The starting design is a 66-residue minibinder, two helices joined by a loop, set against the helical surface of an Hpt domain-containing protein from Rhodobacterales.

Target sequence: MMNEQMIPGIGRIRARFLEMLPDRLNELEDFFAEMQEDSLDMEALDQSQGILHKIAGTAGTLGLQELGDMARTCENNIVGLMKNGTPDLEQVFIDLGRFFAIAEEALEDWPVAQAKYA

Starting binder sequence: SEKERRLEFLRPLFPAFEAFVEVLEDALEKDPPPSPARRRWLEKRIDKFQSIIDKIKKKYEEEEEQ

Here is the predicted structure of the unmutated complex.
Amino acid sequence: MMNEQMIPGIGRIRARFLEMLPDRLNELEDFFAEMQEDSLDMEALDQSQGILHKIAGTAGTLGLQELGDMARTCENNIVGLMKNGTPDLEQVFIDLGRFFAIAEEALEDWPVAQAKYA
Amino acid sequence: SEKERRLEFLRPLFPAFEAFVEVLEDALEKDPPPSPARRRWLEKRIDKFQSIIDKIKKKYEEEEEQ
């Protein structure tokens, strides 16, 4: 797959993406944690879908293919929630958990993030 | 009733939160183990959602006792 040396500036773009990623994860976490209410919050789902959509559209070009693929799966799950209101919430949360784990693995393995947290 | 409607919404949500926590706990058990930084991130999310699970359990117990 593409790497930093094949596209000028991609390393800087990837570093910026990973620098912003923790905030995106926290926003997603908050939206889903608040689902303990007695109805689905459509605004929170719409905002979550937007976050995942952007990650799904950009992560692969930055060499983060697994993260992007999982973001796409989670985005599709949320679209299903907004359209049907009855999707399998268990599967939605399983996929979301996998997404968080993959994202945190990417942060762990990224040299800029490691220097920041060392 | 309002009580019944709330319980019907929470019923599928409870196992969903448990599934989420289980996925994150499985990530903690991988070989090689996560770095200290990744471990902290995973544990923080686990703790938050476990607290929500405990709150849901308490609410279910209160409803059964009334």

The binder's first helix lays Ala16, Phe17, Phe20 and Val23 along a largely nonpolar strip of the target running from Leu89 to Phe100, while binder Phe9 rests on the target loop at Met35 to Leu40. The second helix presents Arg38, Trp41, Arg45 and Lys48 to an acidic surface that includes target Glu29, Asp30, Glu104 and Glu105.

All structures and effects on binding described here come from computational prediction, and none is measured. Every mutation is in the binder. Each design is built on and compared with the baseline, the best sequence up to that point.

The first design changes phenylalanine 17 to glutamate, valine 23 to leucine and phenylalanine 49 to leucine. The original residues touch target Phe93, the Ile94 to Arg98 stretch, and Glu29, Phe32 and Ala33, respectively. With these mutations in place, the binder is predicted to fall far short of the baseline. No reliable pose emerges. Burying a carboxylate against target Phe93 is a plausible cost, although either leucine may contribute.

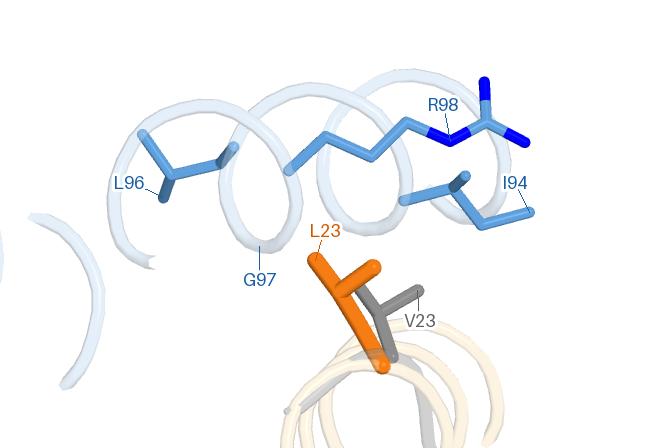
Valine 23 to leucine, overlaid on the baseline pose near target Ile94, Gly97 and Arg98, with the old side chain gray, the new one orange and target residues blue. In every panel, a dashed line is a polar contact in that particular model; a bond that most other predictions lack is treated as absent in the text.

Phenylalanine 9 to tryptophan is paired with alanine 19 to leucine. Phe9 lies on the target loop, and Ala19 against target Glu90 and Ile94. Predicted binding is judged much worse, and the binder's placement is uncertain. Both mutations add bulk, which these sites may lack room for.

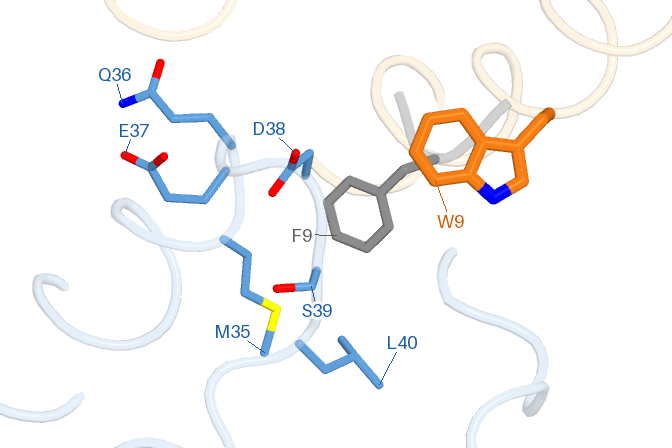
Phenylalanine 9 to tryptophan, overlaid on the baseline pose beside target Met35 to Leu40.

Arginine 38 to lysine alters a residue that hydrogen-bonds to the backbone of target Ala101 and lies against Glu104, Glu105 and Glu108. The mutation boosts predicted affinity and enters the baseline. Lys38 forms a salt bridge with target Glu105, and binder Trp41 gains contact with target Phe100 and Ala101, although binder Arg45 loses its bridge to Glu104. The slimmer cation may let the second helix settle more closely.

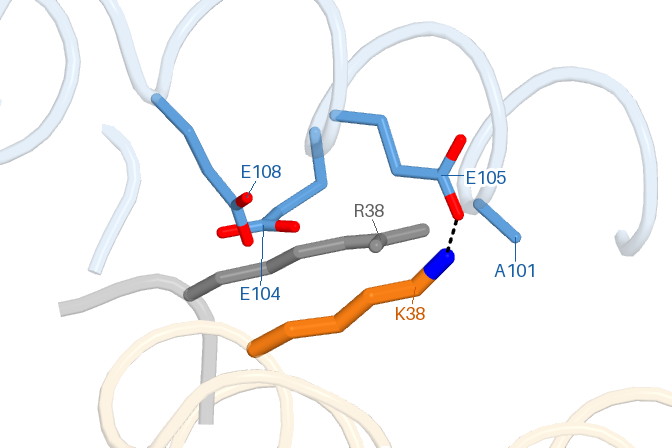
Arginine 38 to lysine among target Ala101, Glu104, Glu105 and Glu108.

Isoleucine 56 to histidine replaces a side chain resting on target Gln36. Predicted affinity is classed as compromised. His56 hydrogen-bonds to Gln36, but binder Phe17 loses contact with target Phe32. The new bond, which competes with water, probably does not repay the lost nonpolar packing.

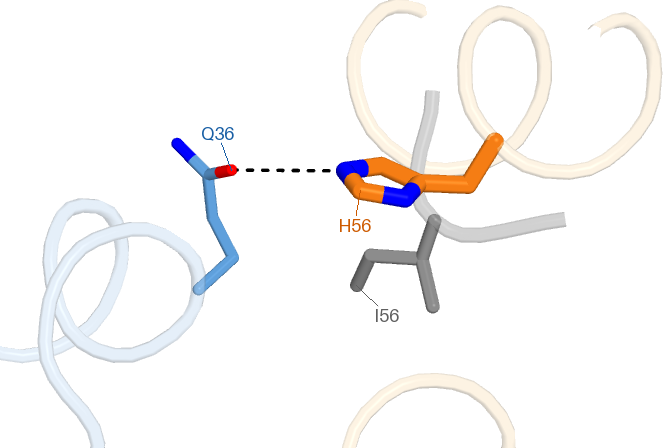
Isoleucine 56 to histidine next to target Gln36.

Proline 34 to methionine falls in the binder's loop, at a residue with no persistent target contact. The resulting binder appears, in the model, to underperform the baseline by a wide margin. Met34 is also out of steady reach of the target, yet binder Lys38 loses its bridge to target Glu105. Proline restricts backbone motion and may hold the loop in a shape that positions the second helix.

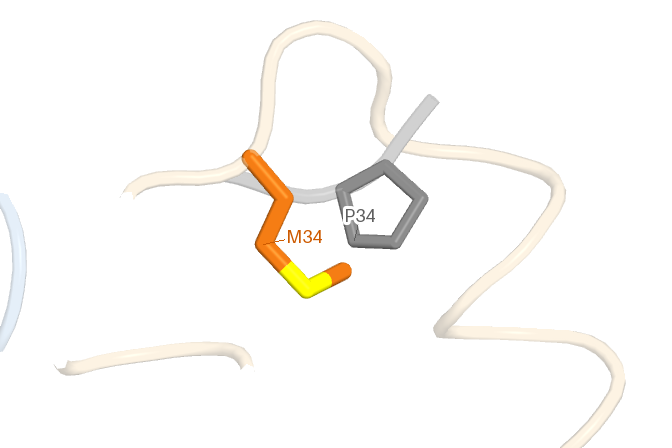
Proline 34 to methionine, with no target residue near enough to draw.

The next design combines arginine 45 to phenylalanine, lysine 55 to proline and lysine 59 to asparagine. Arg45 pairs with target Glu29, Lys55 grazes Gln36, and Lys59 hydrogen-bonds to the Gln36 backbone. Its computed binding is far worse, with no dependable pose. Losing a salt bridge and putting proline inside a helix are each credible causes.

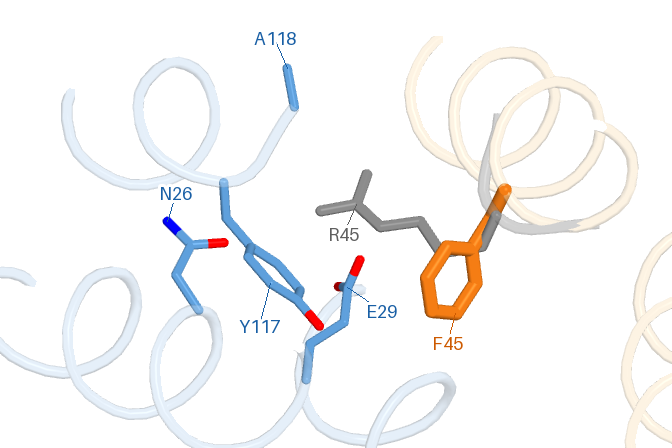
Arginine 45 to phenylalanine, overlaid on the baseline pose near target Asn26, Glu29 and Tyr117.

Lysine 48 to methionine removes the charge that bridges target Glu29 and Asp30. The mutation severely compromises predicted affinity. Met48 only brushes Glu29, and both salt bridges are gone. Since methionine has roughly the reach of lysine, this single change suggests that the positive charge is what matters here.

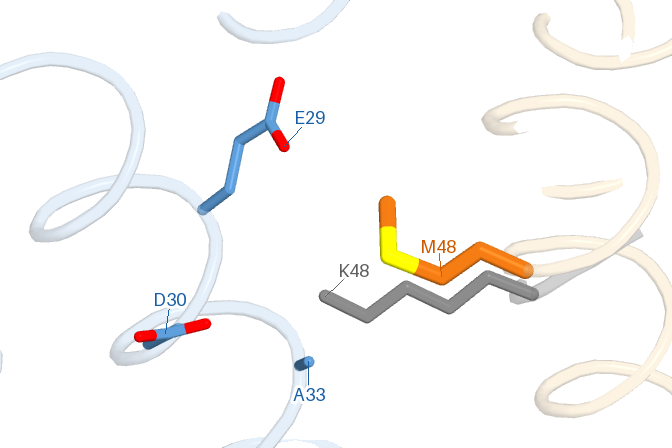
Lysine 48 to methionine facing target Glu29, Asp30 and Ala33.

Arginine 6 to tryptophan, alanine 16 to serine and phenylalanine 20 to glutamine follow together. Arg6 touches target Asp38, Ala16 meets Leu89 and Phe93, and Phe20 lies among Phe93, Leu96, Gly97 and Phe100. Expected affinity is classed as greatly reduced. The binder adopts a different pose, with Gln20 hydrogen-bonded to target Glu29 and Asp30, Trp6 near target Leu107, and Ser16 free of steady contact. Making its nonpolar face polar probably removes the first helix's reason to occupy the original site.

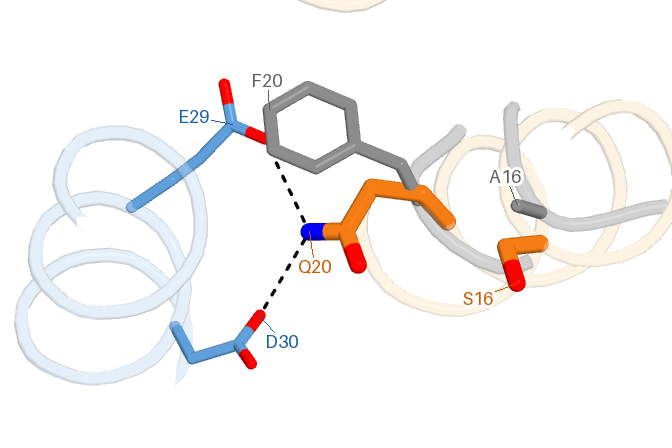
Phenylalanine 20 to glutamine and alanine 16 to serine with target Glu29 and Asp30, the old binder overlaid on the new pose.

Phenylalanine 17 to alanine is combined with serine 35 to glycine. Phe17 contacts target Phe32, Ala33 and Phe93, and Ser35 hydrogen-bonds to target Glu108. With both in place, predicted binding drops far below the baseline, and the model cannot settle on a pose. Alanine would leave a cavity in the interface, while glycine removes a hydroxyl and may loosen the loop.

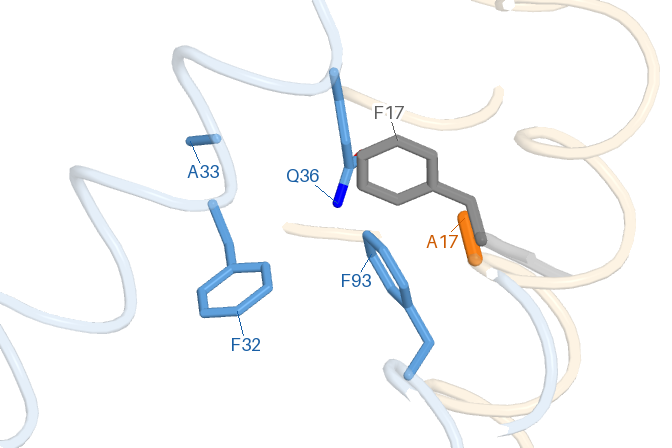
Phenylalanine 17 to alanine beside target Phe32, Ala33, Gln36 and Phe93.

Another design carries phenylalanine 9 to histidine, alanine 16 to tryptophan and tryptophan 41 to valine. The old residues meet, in turn, the target loop, Leu89 and Phe93, and the patch of Phe100, Ala101, Glu104 and Tyr117. Modelled binding is judged much worse. His9 merely grazes target Glu37, Val41 keeps only Glu104, and Trp16 reaches the same partners as alanine. The loss of aromatic packing at positions 9 and 41 is a likely explanation.

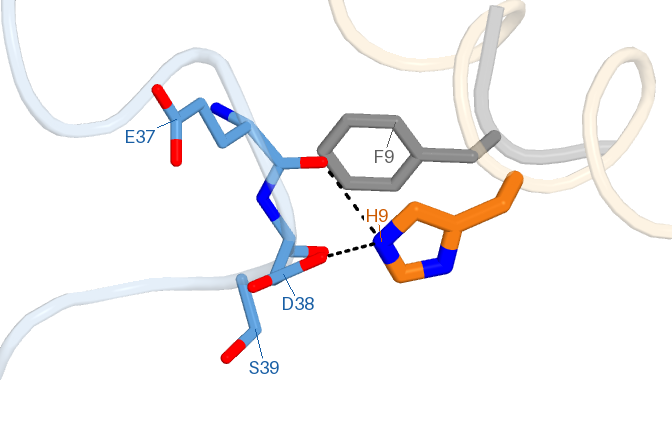
Phenylalanine 9 to histidine near target Glu37, Asp38 and Ser39, the old binder overlaid on the new pose.

Arginine 6 to tyrosine, tryptophan 41 to tyrosine and phenylalanine 49 to threonine affect contacts with target Asp38, the Phe100 patch, and Glu29 and Ala33, respectively. Together they sharply lower predicted affinity, leaving no trustworthy pose. Smaller side chains at 41 and 49 may cover too little surface, though the charge lost at 6 could also matter.

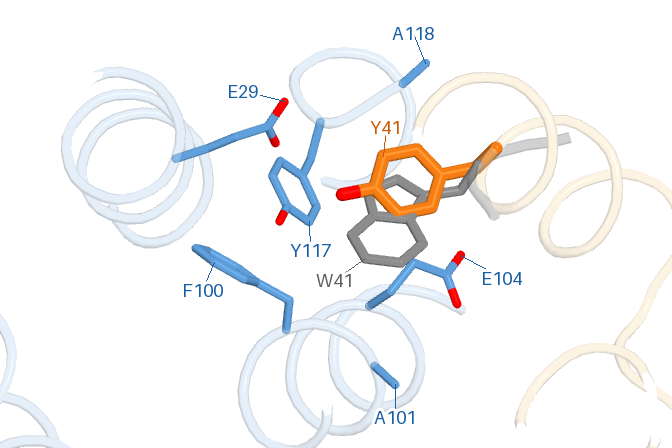
Tryptophan 41 to tyrosine, overlaid on the baseline pose near target Phe100, Ala101, Glu104 and Tyr117.

Alanine 19 to glycine, lysine 48 to arginine and glutamate 63 to leucine come next. Ala19 touches target Glu90 and Ile94, Lys48 bridges Glu29 and Asp30, and Glu63 has no lasting contact. Predicted affinity is classed as improved, and all three mutations join the baseline. Arg48 keeps both bridges and also lies against Glu29, Gly19 skims Ile94, and Leu63 stays clear of the target. Binder Arg6 and Lys38 gain bridges to target Asp38 and Glu104. The broad guanidinium group at 48 plausibly suits the paired carboxylates, but its share of the gain is not isolated.

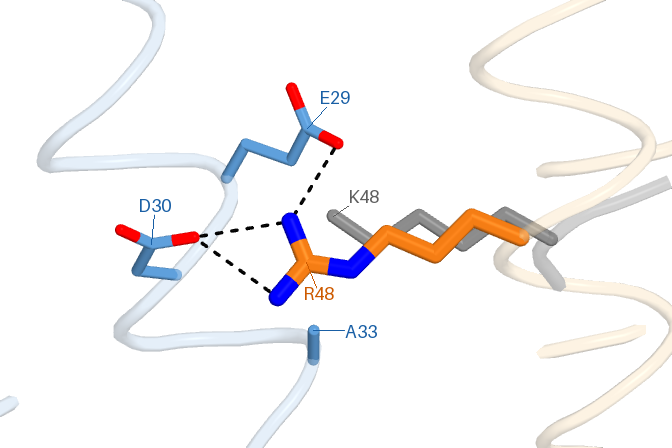
Lysine 48 to arginine facing target Glu29, Asp30 and Ala33.

Arginine 6 to lysine and phenylalanine 9 to methionine alter residues on the target loop, where Arg6 pairs with Asp38, while phenylalanine 17 to alanine removes a ring touching target Phe32 and Phe93. This binder is expected to underperform the baseline badly. Its position is unresolved, as with the earlier Ala17 design, which is consistent with a need for the ring at 17.

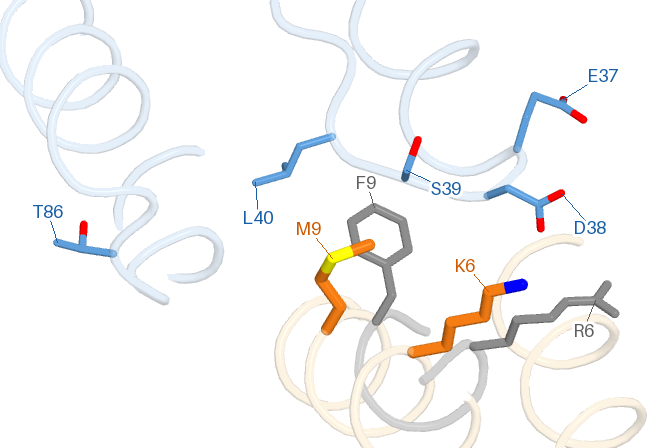
Phenylalanine 9 to methionine and arginine 6 to lysine beside target Glu37 to Leu40 and Thr86.

Phenylalanine 9 to methionine is then joined by proline 12 to leucine and lysine 38 to arginine. Phe9 covers target Glu37 to Leu40, Pro12 brushes Leu89, and Lys38 bridges Glu104 and Glu105. Computed binding is judged far worse. The pose shifts: Met9 and Leu12 both meet target Leu89, Arg38 bridges Glu104 and Glu108, and binder Trp41 leaves target Phe100. The new contacts seem to come at the expense of the overall fit.

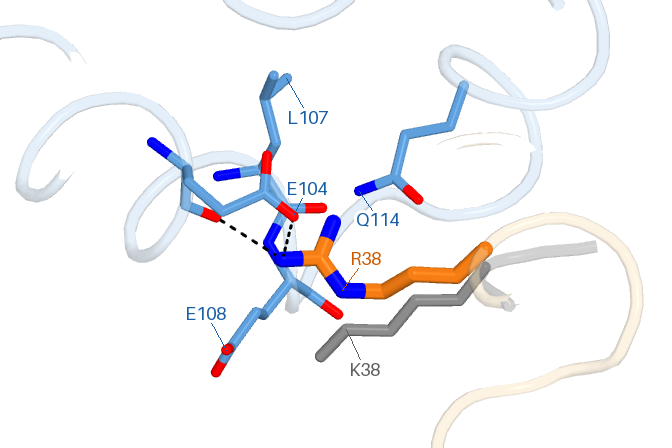
Lysine 38 to arginine near target Glu104, Leu107 and Glu108, the old binder overlaid on the new pose.

Arginine 5 to phenylalanine and arginine 45 to tyrosine remove groups that respectively hydrogen-bond to the backbone of target Asp38 and pair with Glu29. The mutations greatly weaken predicted affinity. Phe5 hardly reaches target Ser39, while Tyr45 hydrogen-bonds to Asn26 and rests on Glu29 and Phe100. Neutral rings are probably poor substitutes for cations on so acidic a surface.

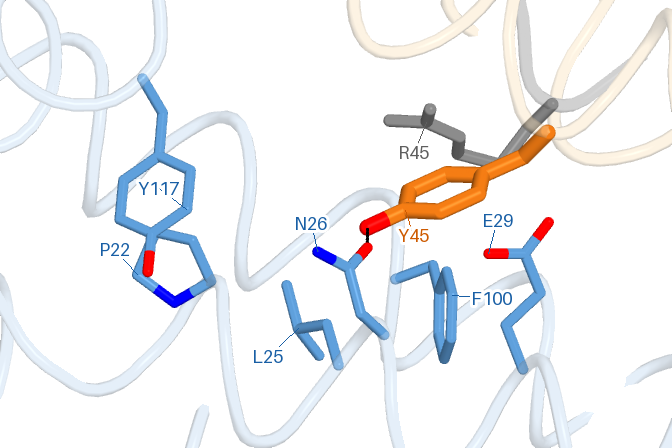
Arginine 45 to tyrosine among target Leu25, Asn26, Glu29 and Phe100.

Lysine 30 to arginine and isoleucine 52 to methionine are tested with arginine 45 to tyrosine. Lys30 skims target Glu105, Ile52 lies on Ala33 and Gln36, and Arg45 bridges Glu29. Modelled affinity is classed as severely compromised, and no convincing pose is found. The missing charge at 45 is again a suspect, though Met52 may add to the loss.

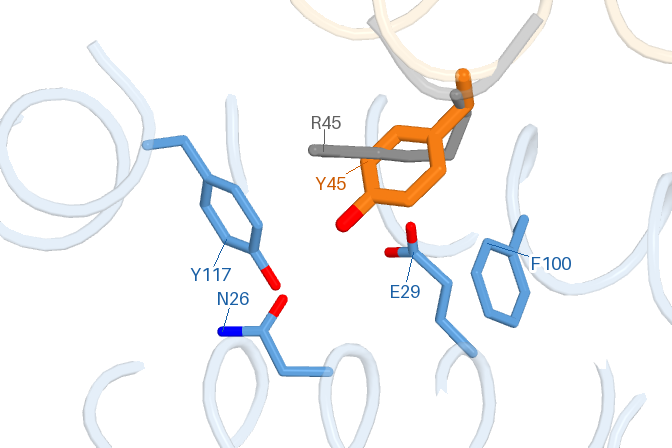
Arginine 45 to tyrosine, overlaid on the baseline pose near target Asn26, Glu29 and Phe100.

Proline 12 to alanine and lysine 30 to arginine change peripheral residues that lightly touch target Leu89 and Glu105, respectively. With these in place, the binder is predicted to outbind the baseline, and both are carried forward. Ala12 still grazes Leu89, and Arg30 brushes Glu105 and Glu108. Binder Leu13 and Arg45 regain contact with target Gln36 and Phe100, while binder Lys38 loses its Glu105 bridge. The contacts do not clearly explain the gain, but alanine may make the first helix more regular.

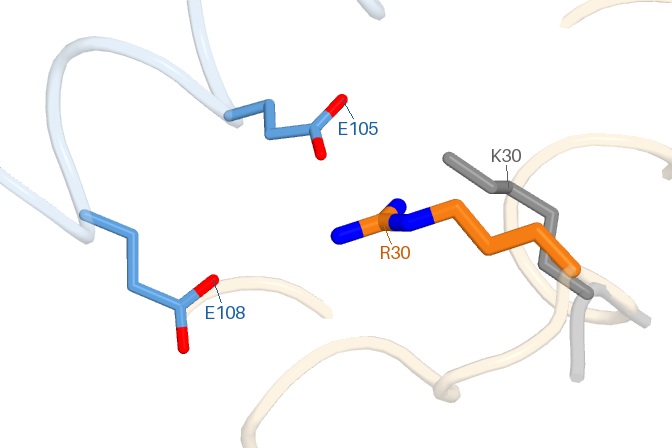
Lysine 30 to arginine near target Glu105 and Glu108.

Phenylalanine 9 to methionine is combined with leucine 24 to threonine and arginine 30 to asparagine. Phe9 contacts the target loop and Thr86, Leu24 covers Gly97, and Arg30 lies near Glu105 and Glu108. Predicted binding is judged worse. Met9 keeps target Asp38 to Leu40 but loses Glu37 and Thr86, and neither Thr24 nor Asn30 holds a steady contact. Thinner coverage at all of these sites may be responsible.

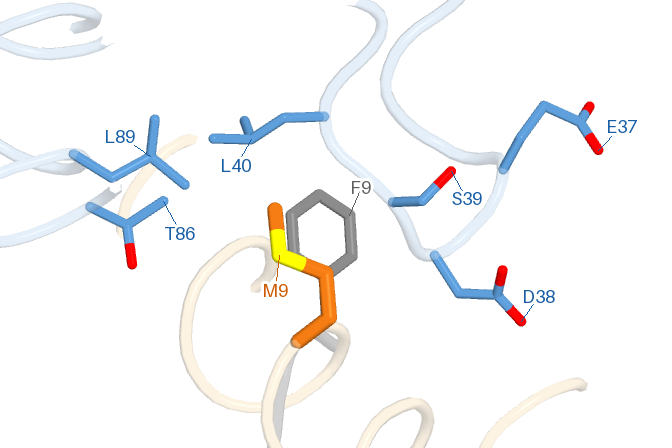
Phenylalanine 9 to methionine beside target Glu37 to Leu40, Thr86 and Leu89.

Alanine 12 to leucine, arginine 45 to leucine and arginine 48 to tyrosine replace a light contact with target Leu89 and the salt bridges to Glu29 and Asp30. The combination heavily compromises expected affinity and yields no reliable pose. Leaving those carboxylates without partners is the likeliest cause, in line with the Met48 result.

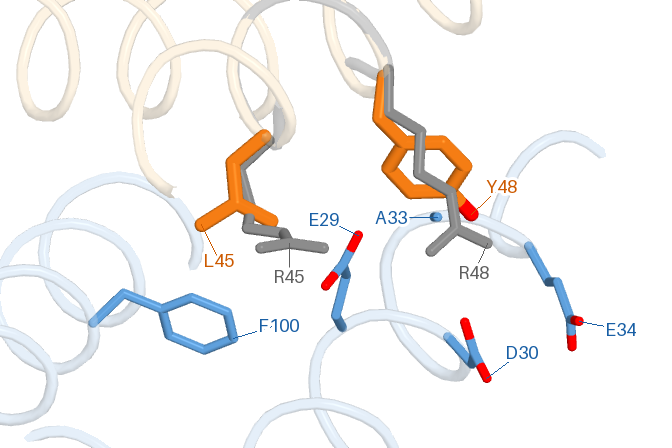
Arginine 48 to tyrosine and arginine 45 to leucine, overlaid on the baseline pose near target Glu29, Asp30 and Phe100.

The best design overall carries Ala12, Gly19, Arg30, Lys38, Arg48 and Leu63. It is predicted to bind far better than the starting design, and its interface is modelled with confidence.

Final binder sequence: SEKERRLEFLRALFPAFEGFVEVLEDALERDPPPSPAKRRWLEKRIDRFQSIIDKIKKKYEELEEQ

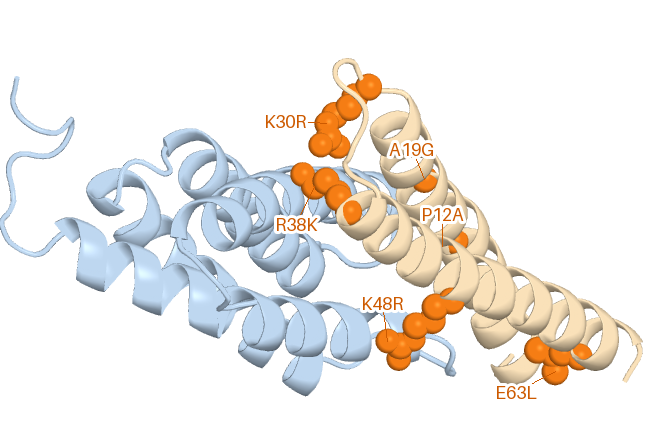
The whole final complex, with the target pale blue, the binder pale orange and side chains that differ from the start as orange spheres.

For this target, the predictions favor a nonpolar center bordered by positive charge. On the binder's first helix, the preferred arrangement is Phe9 on the target's Glu37 to Leu40 loop, Phe17 and Phe20 around target Phe93, and aliphatic residues at 13, 16, 23 and 24, with small side chains at 12 and 19. On the second helix, Trp41 covers target Phe100, and Phe49 and Ile52 cover target Ala33. Most of these preferences rest on combined mutations and remain tentative.

The clearest evidence concerns the cations. The predictions favor lysine over arginine at binder position 38, beside target Glu104, and a positive charge at 48, facing target Glu29 and Asp30. The best design also uses Arg45 against target Glu29, and Arg5 and Arg6 at target Asp38. The predictions weigh against neutralizing these positions, shrinking the aromatic residues or making them polar, and trading the packing of binder Ile56 for a hydrogen bond. They also favor keeping binder Pro34, even though it has no steady contact with the target.